User: The target is acyloxyacyl hydrolase from Natronospirillum.

Target sequence: MRVLALLLTLTLLADPVQADTANDRTAAYLRIFIGQVDVGRDEADSQYGLEWQSAERWSRFELTPYVGLLRTRHASHMLYAGVQRRTAIRQDGLGPALLVGFAPGLYHHGGNSDTDLGFPLQFKSSVGIDYEFPDSTRMGLHFSHISNASLADDNPGTELLTLKYGLNF

Starting binder: MYEEVIRELLEIKRSARNHREFRRRLRDLNRRFAREFLRRFFRRYRNASGSEERDDLIAEAYIFGFFLDMLHFVALRFLYPEQ

This is the structural model for those sequences.
């Protein structure tokens, strides 16, 4: 399967023409997460953190604001804030859903084997599969890419694989 | 604009002689399309007829940002990887 076709498909899933048909009255969520950074590299590190999602749906694209803070084992940090879109597969909103997100953020390099991203302004793009249980808790596996959007001449970037657990408020 | 970005990316892949050239041309492509998108965005924002249209324009900017960022990843990791 061509990777570009997958990327275009994921972007089109955020298109308002494909608006979510589920009864998706979004509630606020607090997510805790754990995962890897520099995925696929010899010196991959662990990362963990917290993420808060608003109940508010914004614009006709039905994006929800969210903010998060991650920390790696070697003390790299990122504080990020952005928007995400959840597209449930089932009409009742339970079970699997596609989550896509984009968040600008502030990055601090901790050292050691963590990739030095070289610029404090970074952008976090995420794609994930989320699962909502009947008690309104959520669990998800997310892939993210962090880059400086070529604002610096050197844009090394890093990739994250993250397991998230969400509690409704 | 999405189709134009993909067409030019595929041309760069076809014509670049090595990973360093591909990375440089990808960076230049990303900067050029980001600048063009922002130019169109500010014109449309200035001419918007209400707050709902403005909110939709801002959302479109986030979506395009996501597209360019993930395109950078996909291009360097899968289309023209370093050997």
């Amino acid at each position: 399967m061509r990777v570009l076709a997958l990327l275009l498909t994921l972007t089109l899933l955020a298109d308002p023409v494909q608006a979510d048909t589920a009864n998706d009255r979004t509630a606020a969520y607090l997510r805790i997460f754990i995962g890897q950074v520099d995925v696929g590299r010899d010196e991959a590190d662990s990362q963990y953190g917290l993420e808060w999602q608003s109940a508010e749906r914004w614009s006709r694209f039905e994006l929800t604001p969210y903010v998060g803070l991650l920390r790696t084992r070697h003390a790299s940090h990122m504080l990020y804030a952005g928007v995400q879109r959840r597209t449930a597969i089932r009409q009742d909103g339970l079970g699997p859903a596609l989550l896509v997100g984009f968040a600008p953020g502030l990055y601090h390099h901790g050292g050691n084997s963590d990739t030095d991203l070289g610029f404090p302004l970074q952008f976090k793009s995420s794609v994930g599969i989320d699962y909502e249980f009947p008690d309104s808790t959520r669990m998800g596996l997310h892939f993210s890419h962090i880059s400086n959007a070529s604002l610096a001449d050197d844009n090394p970037g890093t990739e994250l694989l993250t397991l998230k657990y969400g509690l409704n408020f | 604009m999405y189709e134009e970005v993909i067409r030019e990316l595929l041309e760069i892949k076809r014509s670049a002689r090595n990973h360093r050239e591909f990375r440089r041309r990808l960076r230049d492509l990303n900067r050029r399309f980001a600048r063009e998108f922002l130019r169109r965005f500010f014109r449309r924002y200035r001419n918007a007829s209400g707050s709902e249209e403005r909110d939709d324009l801002i959302a479109e900017a986030y979506i395009f940002g996501f597209f360019l960022d993930m395109l950078h990843f996909v291009a360097l990791r899968f289309l023209y990887p370093e050997q």

All structures and outcomes here are computed predictions, not laboratory measurements.

The first step is R23->E in binder helix 2, where the arginine grazes target N155. What happens?

Expert: Predicted affinity is about the same. E23 finds no lasting partner, and such a marginal position seems indifferent to charge reversal. The starting design remains the reference.

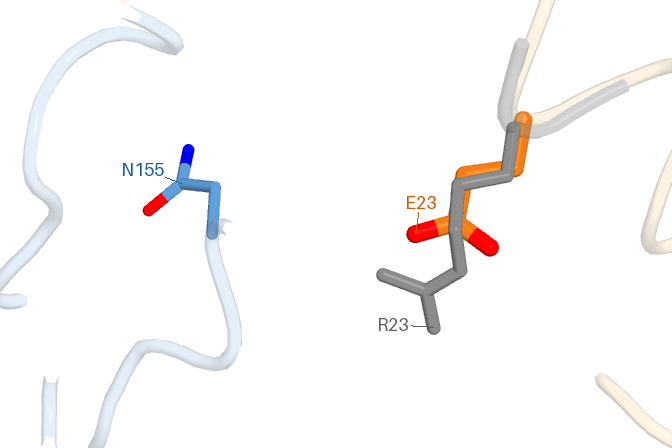
R23->E near target N155, with the old side chain in gray, the new one in orange and target residues in blue. Throughout, dashed lines are the polar contacts of just the one model drawn; a bond that most other predictions lack is treated as absent in the text.

User: What about I63->L in binder helix 3, where the isoleucine rests against target F61?

Expert: The modelled interface deteriorates sharply, and the binder can no longer be placed reliably, so its contacts are uncertain. Leucine is equally hydrophobic but branches farther from the backbone, which may fit poorly in this particular design. The swap is dropped.

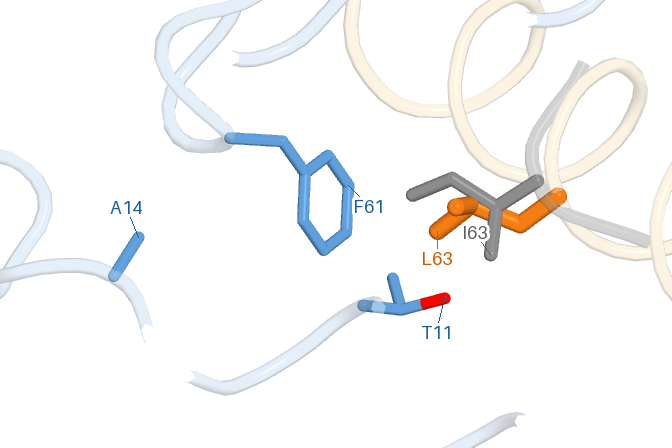
I63->L with target T11, A14 and F61.

User: Next is R27->G in helix 2. The arginine lightly brushes target S150 and D153.

Expert: Predicted affinity is much higher, and this becomes the reference. G27 only skims S150, while salt bridges from binder R31 to target D153 and binder R77 to target E159 disappear. Those contacts do not explain the gain. Removing a long side chain may let the helix settle better beside the target loop.

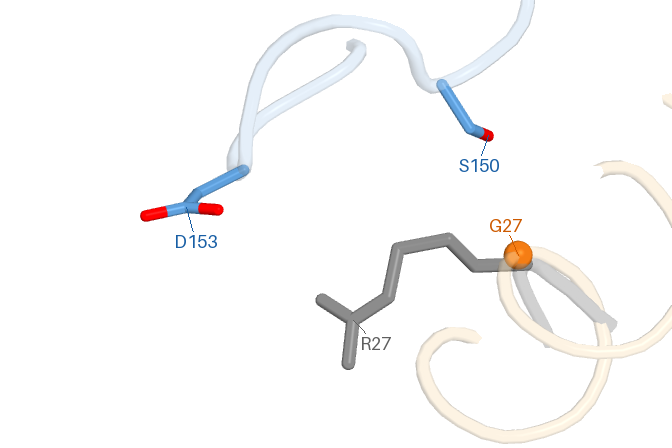
R27->G with target S150 and D153.

User: On the same helix, binder N30 makes slight contact with target S150. How does N30->H fare?

Expert: It is expected to hurt badly and is not kept. H30 leans on target A149, but binder Y2, L10 and I63 lose their contacts with target T11, L4 and A14, respectively. The bulkier ring may be hard to accommodate beside the loop.

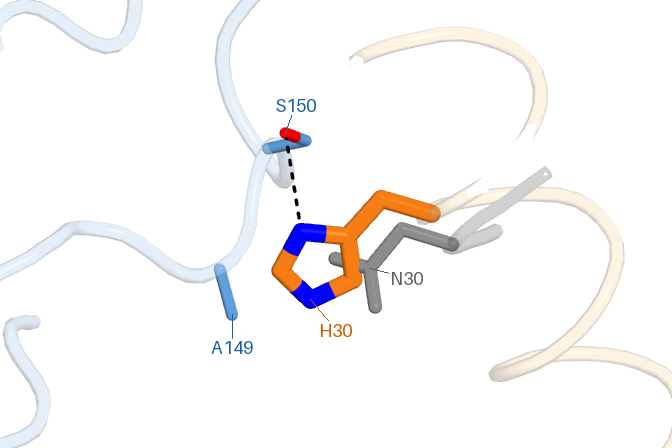
N30->H with target A149 and S150.

User: Binder D55, in helix 3, lies against target W58. What does D55->F do?

Expert: The modelled interface deteriorates greatly, so D55 stays. F55 still meets W58, and helix 2 gains contacts with target R2 and V3. However, binder D56 loses its hydrogen bond to the backbone of target R60, and Y2 and L10 in helix 1 let go. An aromatic neighbor for tryptophan is apparently not enough.

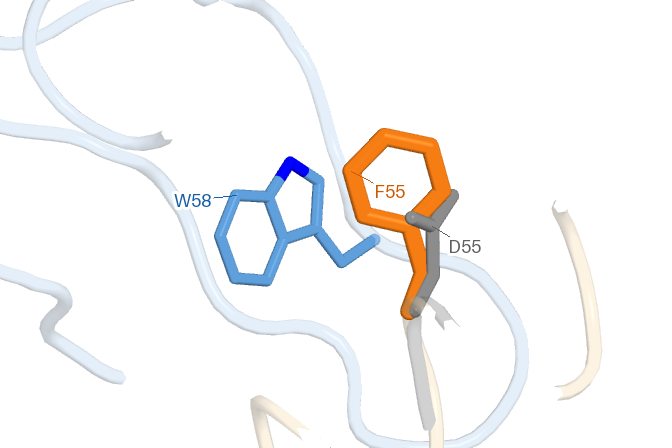
D55->F with target W58, the old binder overlaid on the new pose.

User: And D55->S, putting a small polar residue where aspartate meets W58?

Expert: Predicted affinity is far lower, and the reference is unchanged. The binder repositions, leaving S55 only glancing contacts with target D15, W58 and S59. Binder I58 reaches target L10, but the same helix 1 contacts go. Excess bulk therefore seems unlikely to be the whole problem here.

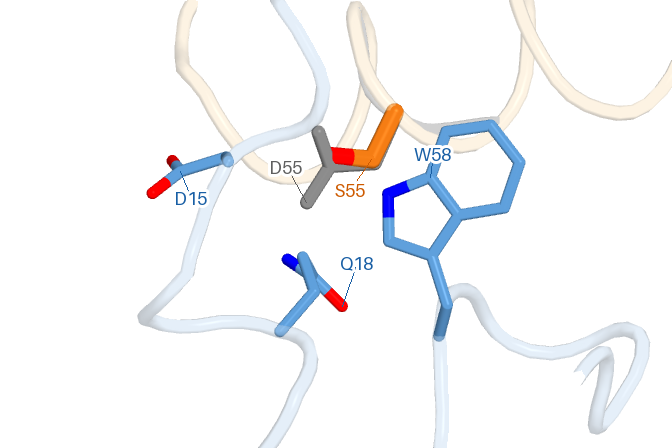
D55->S with target D15, Q18 and W58, the old binder overlaid on the new pose.

User: What if that aspartate beside W58 becomes aliphatic, with D55->L?

Expert: This too is expected to hurt considerably and is discarded. L55 nestles against target V17 and W58 as the binder moves, and binder Y62 gains a hydrogen bond to target T11. The D56 backbone bond and those helix 1 contacts are lost, so the added hydrophobic contact does not appear to compensate.

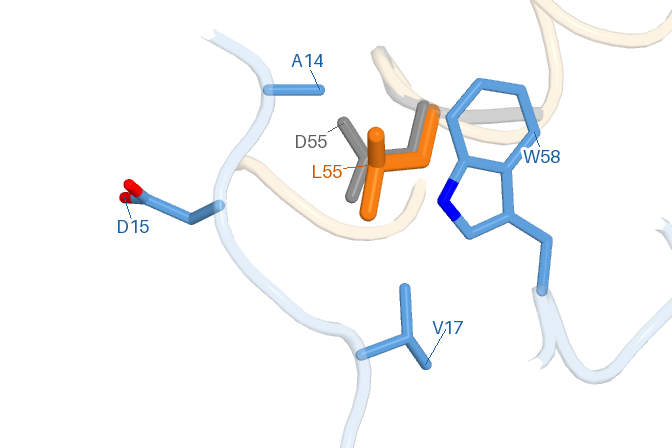
D55->L with target A14, D15, V17 and W58, the old binder overlaid on the new pose.

User: How does I63->L behave in the G27 reference, where binder I63 touches target A14 and F61?

Expert: This time predicted affinity hardly changes, and I63 is retained. The binder settles differently, with no persistent contact for L63 and none between D55 and target W58. Binder H72 gains a hydrogen bond to the backbone of target N155, and R77 meets target E159, perhaps offsetting the losses. A swap's effect can depend on its background. Y2 and L10 also disengage here, so their loss alone probably does not explain the earlier declines.

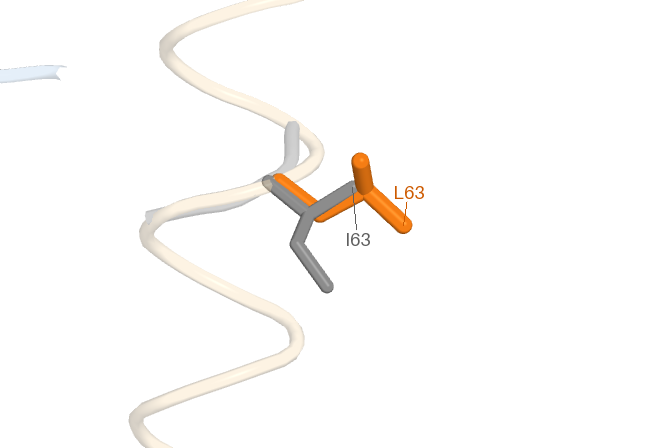
I63->L with the old binder overlaid on the new pose and no target residue near enough to draw.

User: Farther along helix 3, binder F73 sits against target F143, H145 and E159. What comes of F73->V?

Expert: The modelled interface deteriorates markedly, so F73 stays. Valine keeps only H145, and although binder R77 regains its salt bridge to E159, Y2, L10 and I63 lose contacts. The short side chain probably cannot cover the surface that the ring spans.

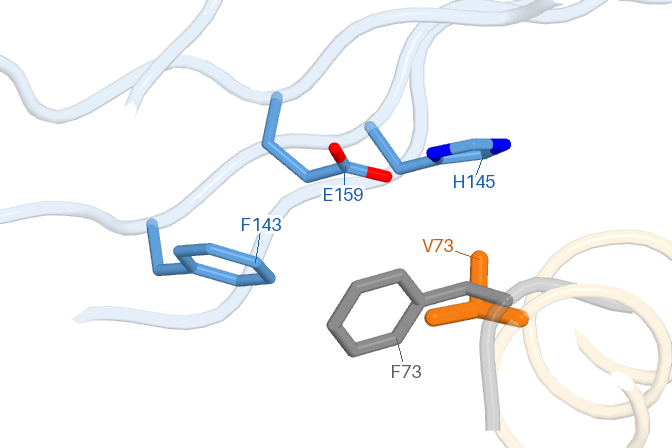
F73->V with target F143, H145 and E159.

User: Now D55->I, replacing the aspartate against target W58 with a beta-branched residue?

Expert: Predicted affinity is much lower, and the swap is left behind. I55 contacts target V17, W58 and S59, while the D56 backbone bond and the Y2 and L10 contacts vanish again. All four replacements remove the carboxylate, which may help stabilize or position this part of helix 3, though the contacts do not establish that.

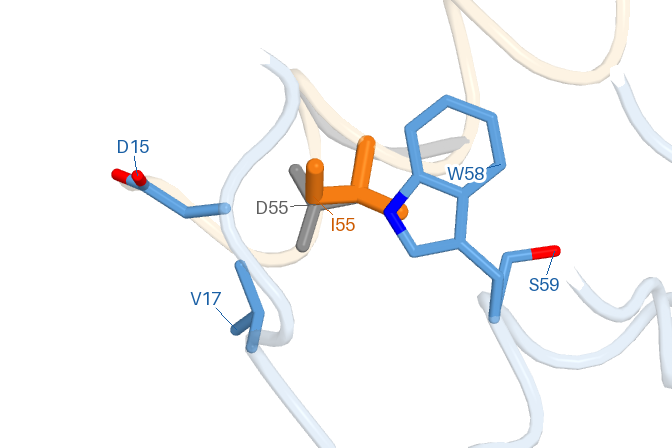
D55->I with target D15, V17, W58 and S59, the old binder overlaid on the new pose.

User: Binder D69, in helix 3, lies against target S125 and hydrogen-bonds to it and S147. What about D69->N?

Expert: The modelled interface improves, giving a new reference. N69 keeps both serine bonds, adds bonds to the backbones of target F123 and H145, and fits against F123. Nearby, binder H72 engages target S147 and N155. The likely reason is that an amide can donate hydrogen bonds as well as accept them, and is easier to bury than a charge.

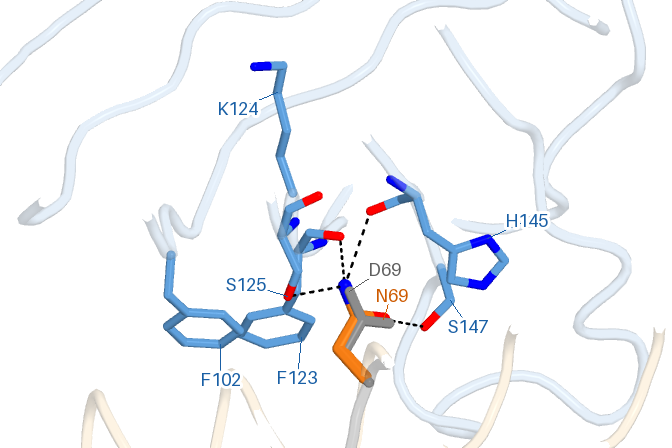
D69->N with target F102, F123, K124, S125, H145 and S147.

User: Next is F78->L, late in helix 3. In this reference, the phenylalanine has no stable target contact.

Expert: The swap is expected to help and joins the reference. L78 has no stable partner either, so contacts offer no explanation. Leucine's stronger preference for helices might contribute.

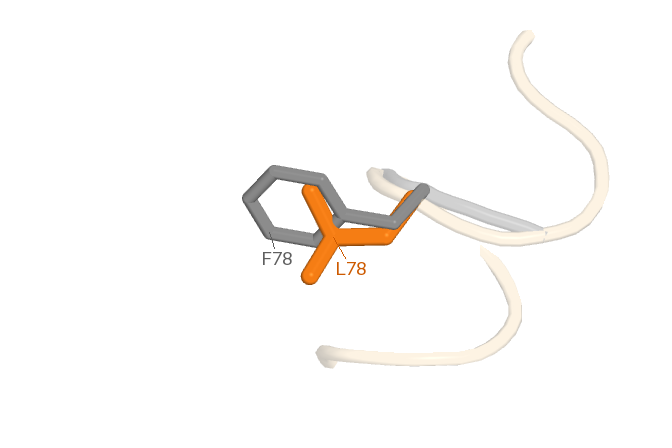
F78->L with the old binder overlaid on the new pose and no target residue near enough to draw.

User: Binder R23 now makes no lasting contact with the target. What does R23->Q give?

Expert: The modelled interface is essentially unchanged, and R23 stays. Glutamine also finds no regular partner. Together with the glutamate result, this suggests that charge matters little here.

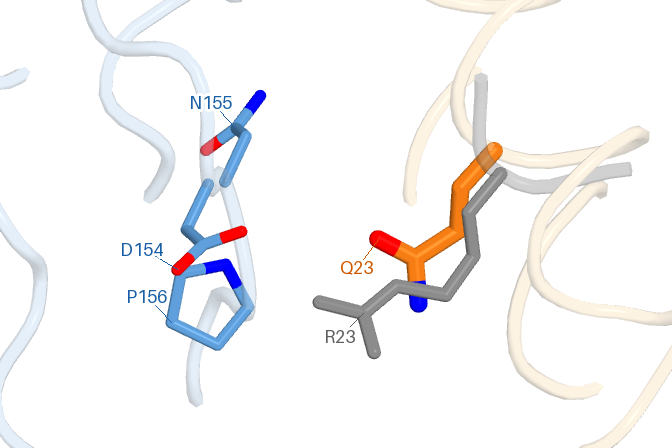
R23->Q with target D154, N155 and P156.

User: And Y45->L in helix 2, where the tyrosine just reaches target L13?

Expert: Predicted affinity stays level, so the reference stands. L45 has no consistent target contact, while binder M70 picks up target S126. The tyrosine's light touch probably contributes little.

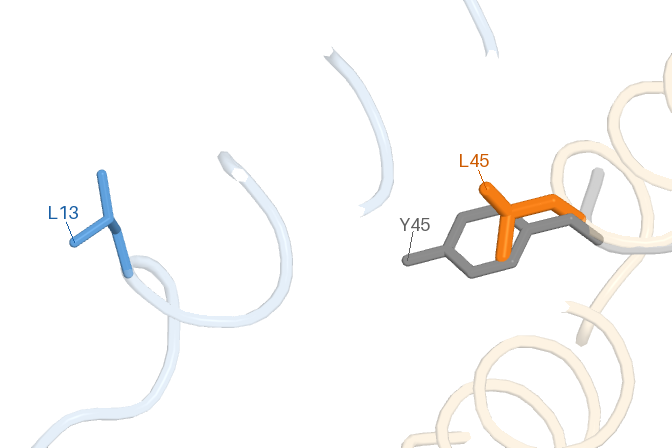
Y45->L with target L13.

User: Binder R77, in helix 3, now forms a salt bridge with target E159 and hydrogen-bonds to the backbones of P156 and G157, though it sits near positively charged R41. How does R77->M fare?

Expert: It is expected to hurt severely and is not adopted. M77 merely grazes E159. Binder R23 and N30 gain bonds to the backbones of target N155 and A149, apparently without making up the loss. Methionine supplies length but neither charge nor side-chain hydrogen-bond donors, which seem to outweigh any repulsion from R41.

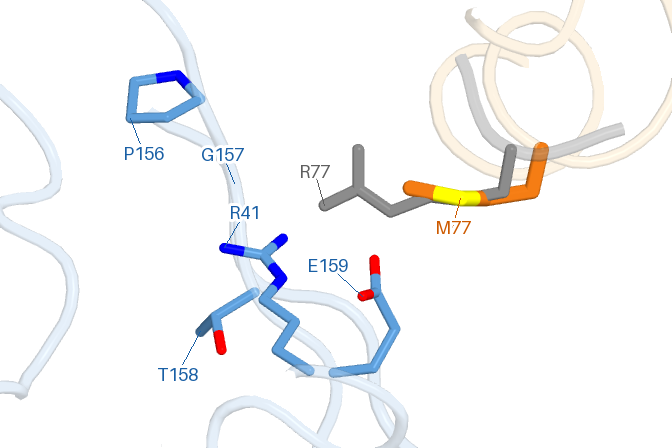
R77->M with target R41, P156, G157, T158 and E159.

User: What about F73->Y, adding a hydroxyl to the ring that covers target F143, H145 and E159?

Expert: Predicted affinity is roughly the same, and F73 is retained. Y73 preserves those contacts, and binder M70 gains target S126. Set beside valine, this suggests that the ring matters and the hydroxyl adds little.

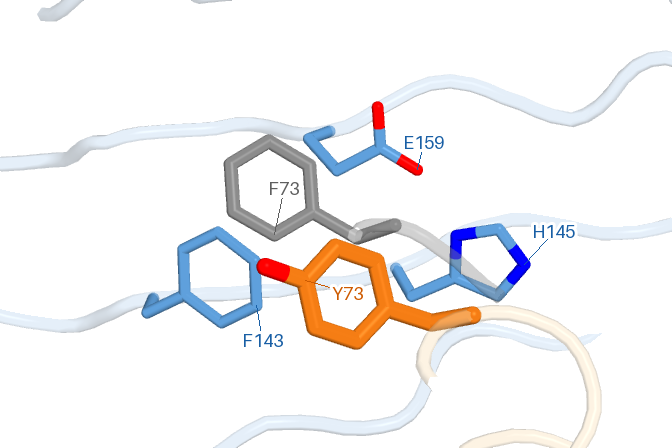
F73->Y with target F143, H145 and E159.

User: Which design is best overall, and what does this target want?

Expert: The best carries R27->G/D69->N/F78->L, with much higher predicted affinity than the start and a confidently modelled interface.

Final binder: MYEEVIRELLEIKRSARNHREFRRRLGDLNRRFAREFLRRFFRRYRNASGSEERDDLIAEAYIFGFFLNMLHFVALRLLYPEQ

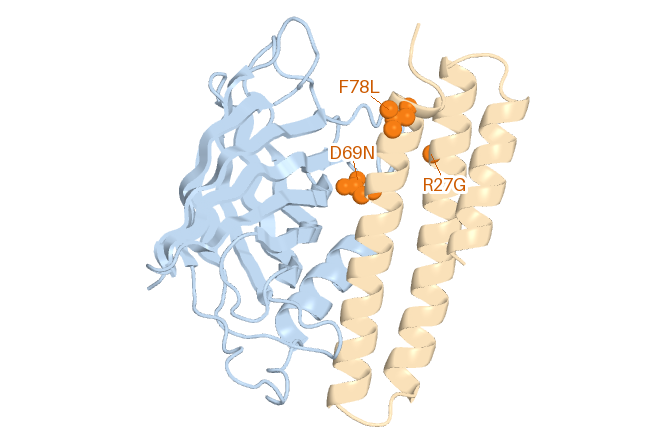
The final complex, with the target in pale blue, the binder in pale orange and side chains that differ from the start as orange spheres.

The predictions favor an interface carried mainly by binder helix 3. They favor a neutral amide at 69 for the target's serines and strand backbone, an aromatic ring at 73 over target F143 and H145, and arginine at 77 for target E159 and the adjacent loop. Aspartate is preferred at 55, despite nearby target D15, and isoleucine is the safer choice at 63.

Other modelled contacts were never varied directly. Binder D56 and E60 pair with target R60, Y62 and F66 cover hydrophobic strand residues around target F102, and H72 bonds to target H145 and N155. From helix 2, R31 bonds to the backbone of target S150, while L38, F41 and F42 meet target L6 and L10.

Around the edges, the predictions favor glycine at binder position 27 and leucine at 78, and tolerate the changes tried at 23 and 45. They argue against histidine at 30, hydrophobic residues or serine at 55, valine at 73 and methionine at 77.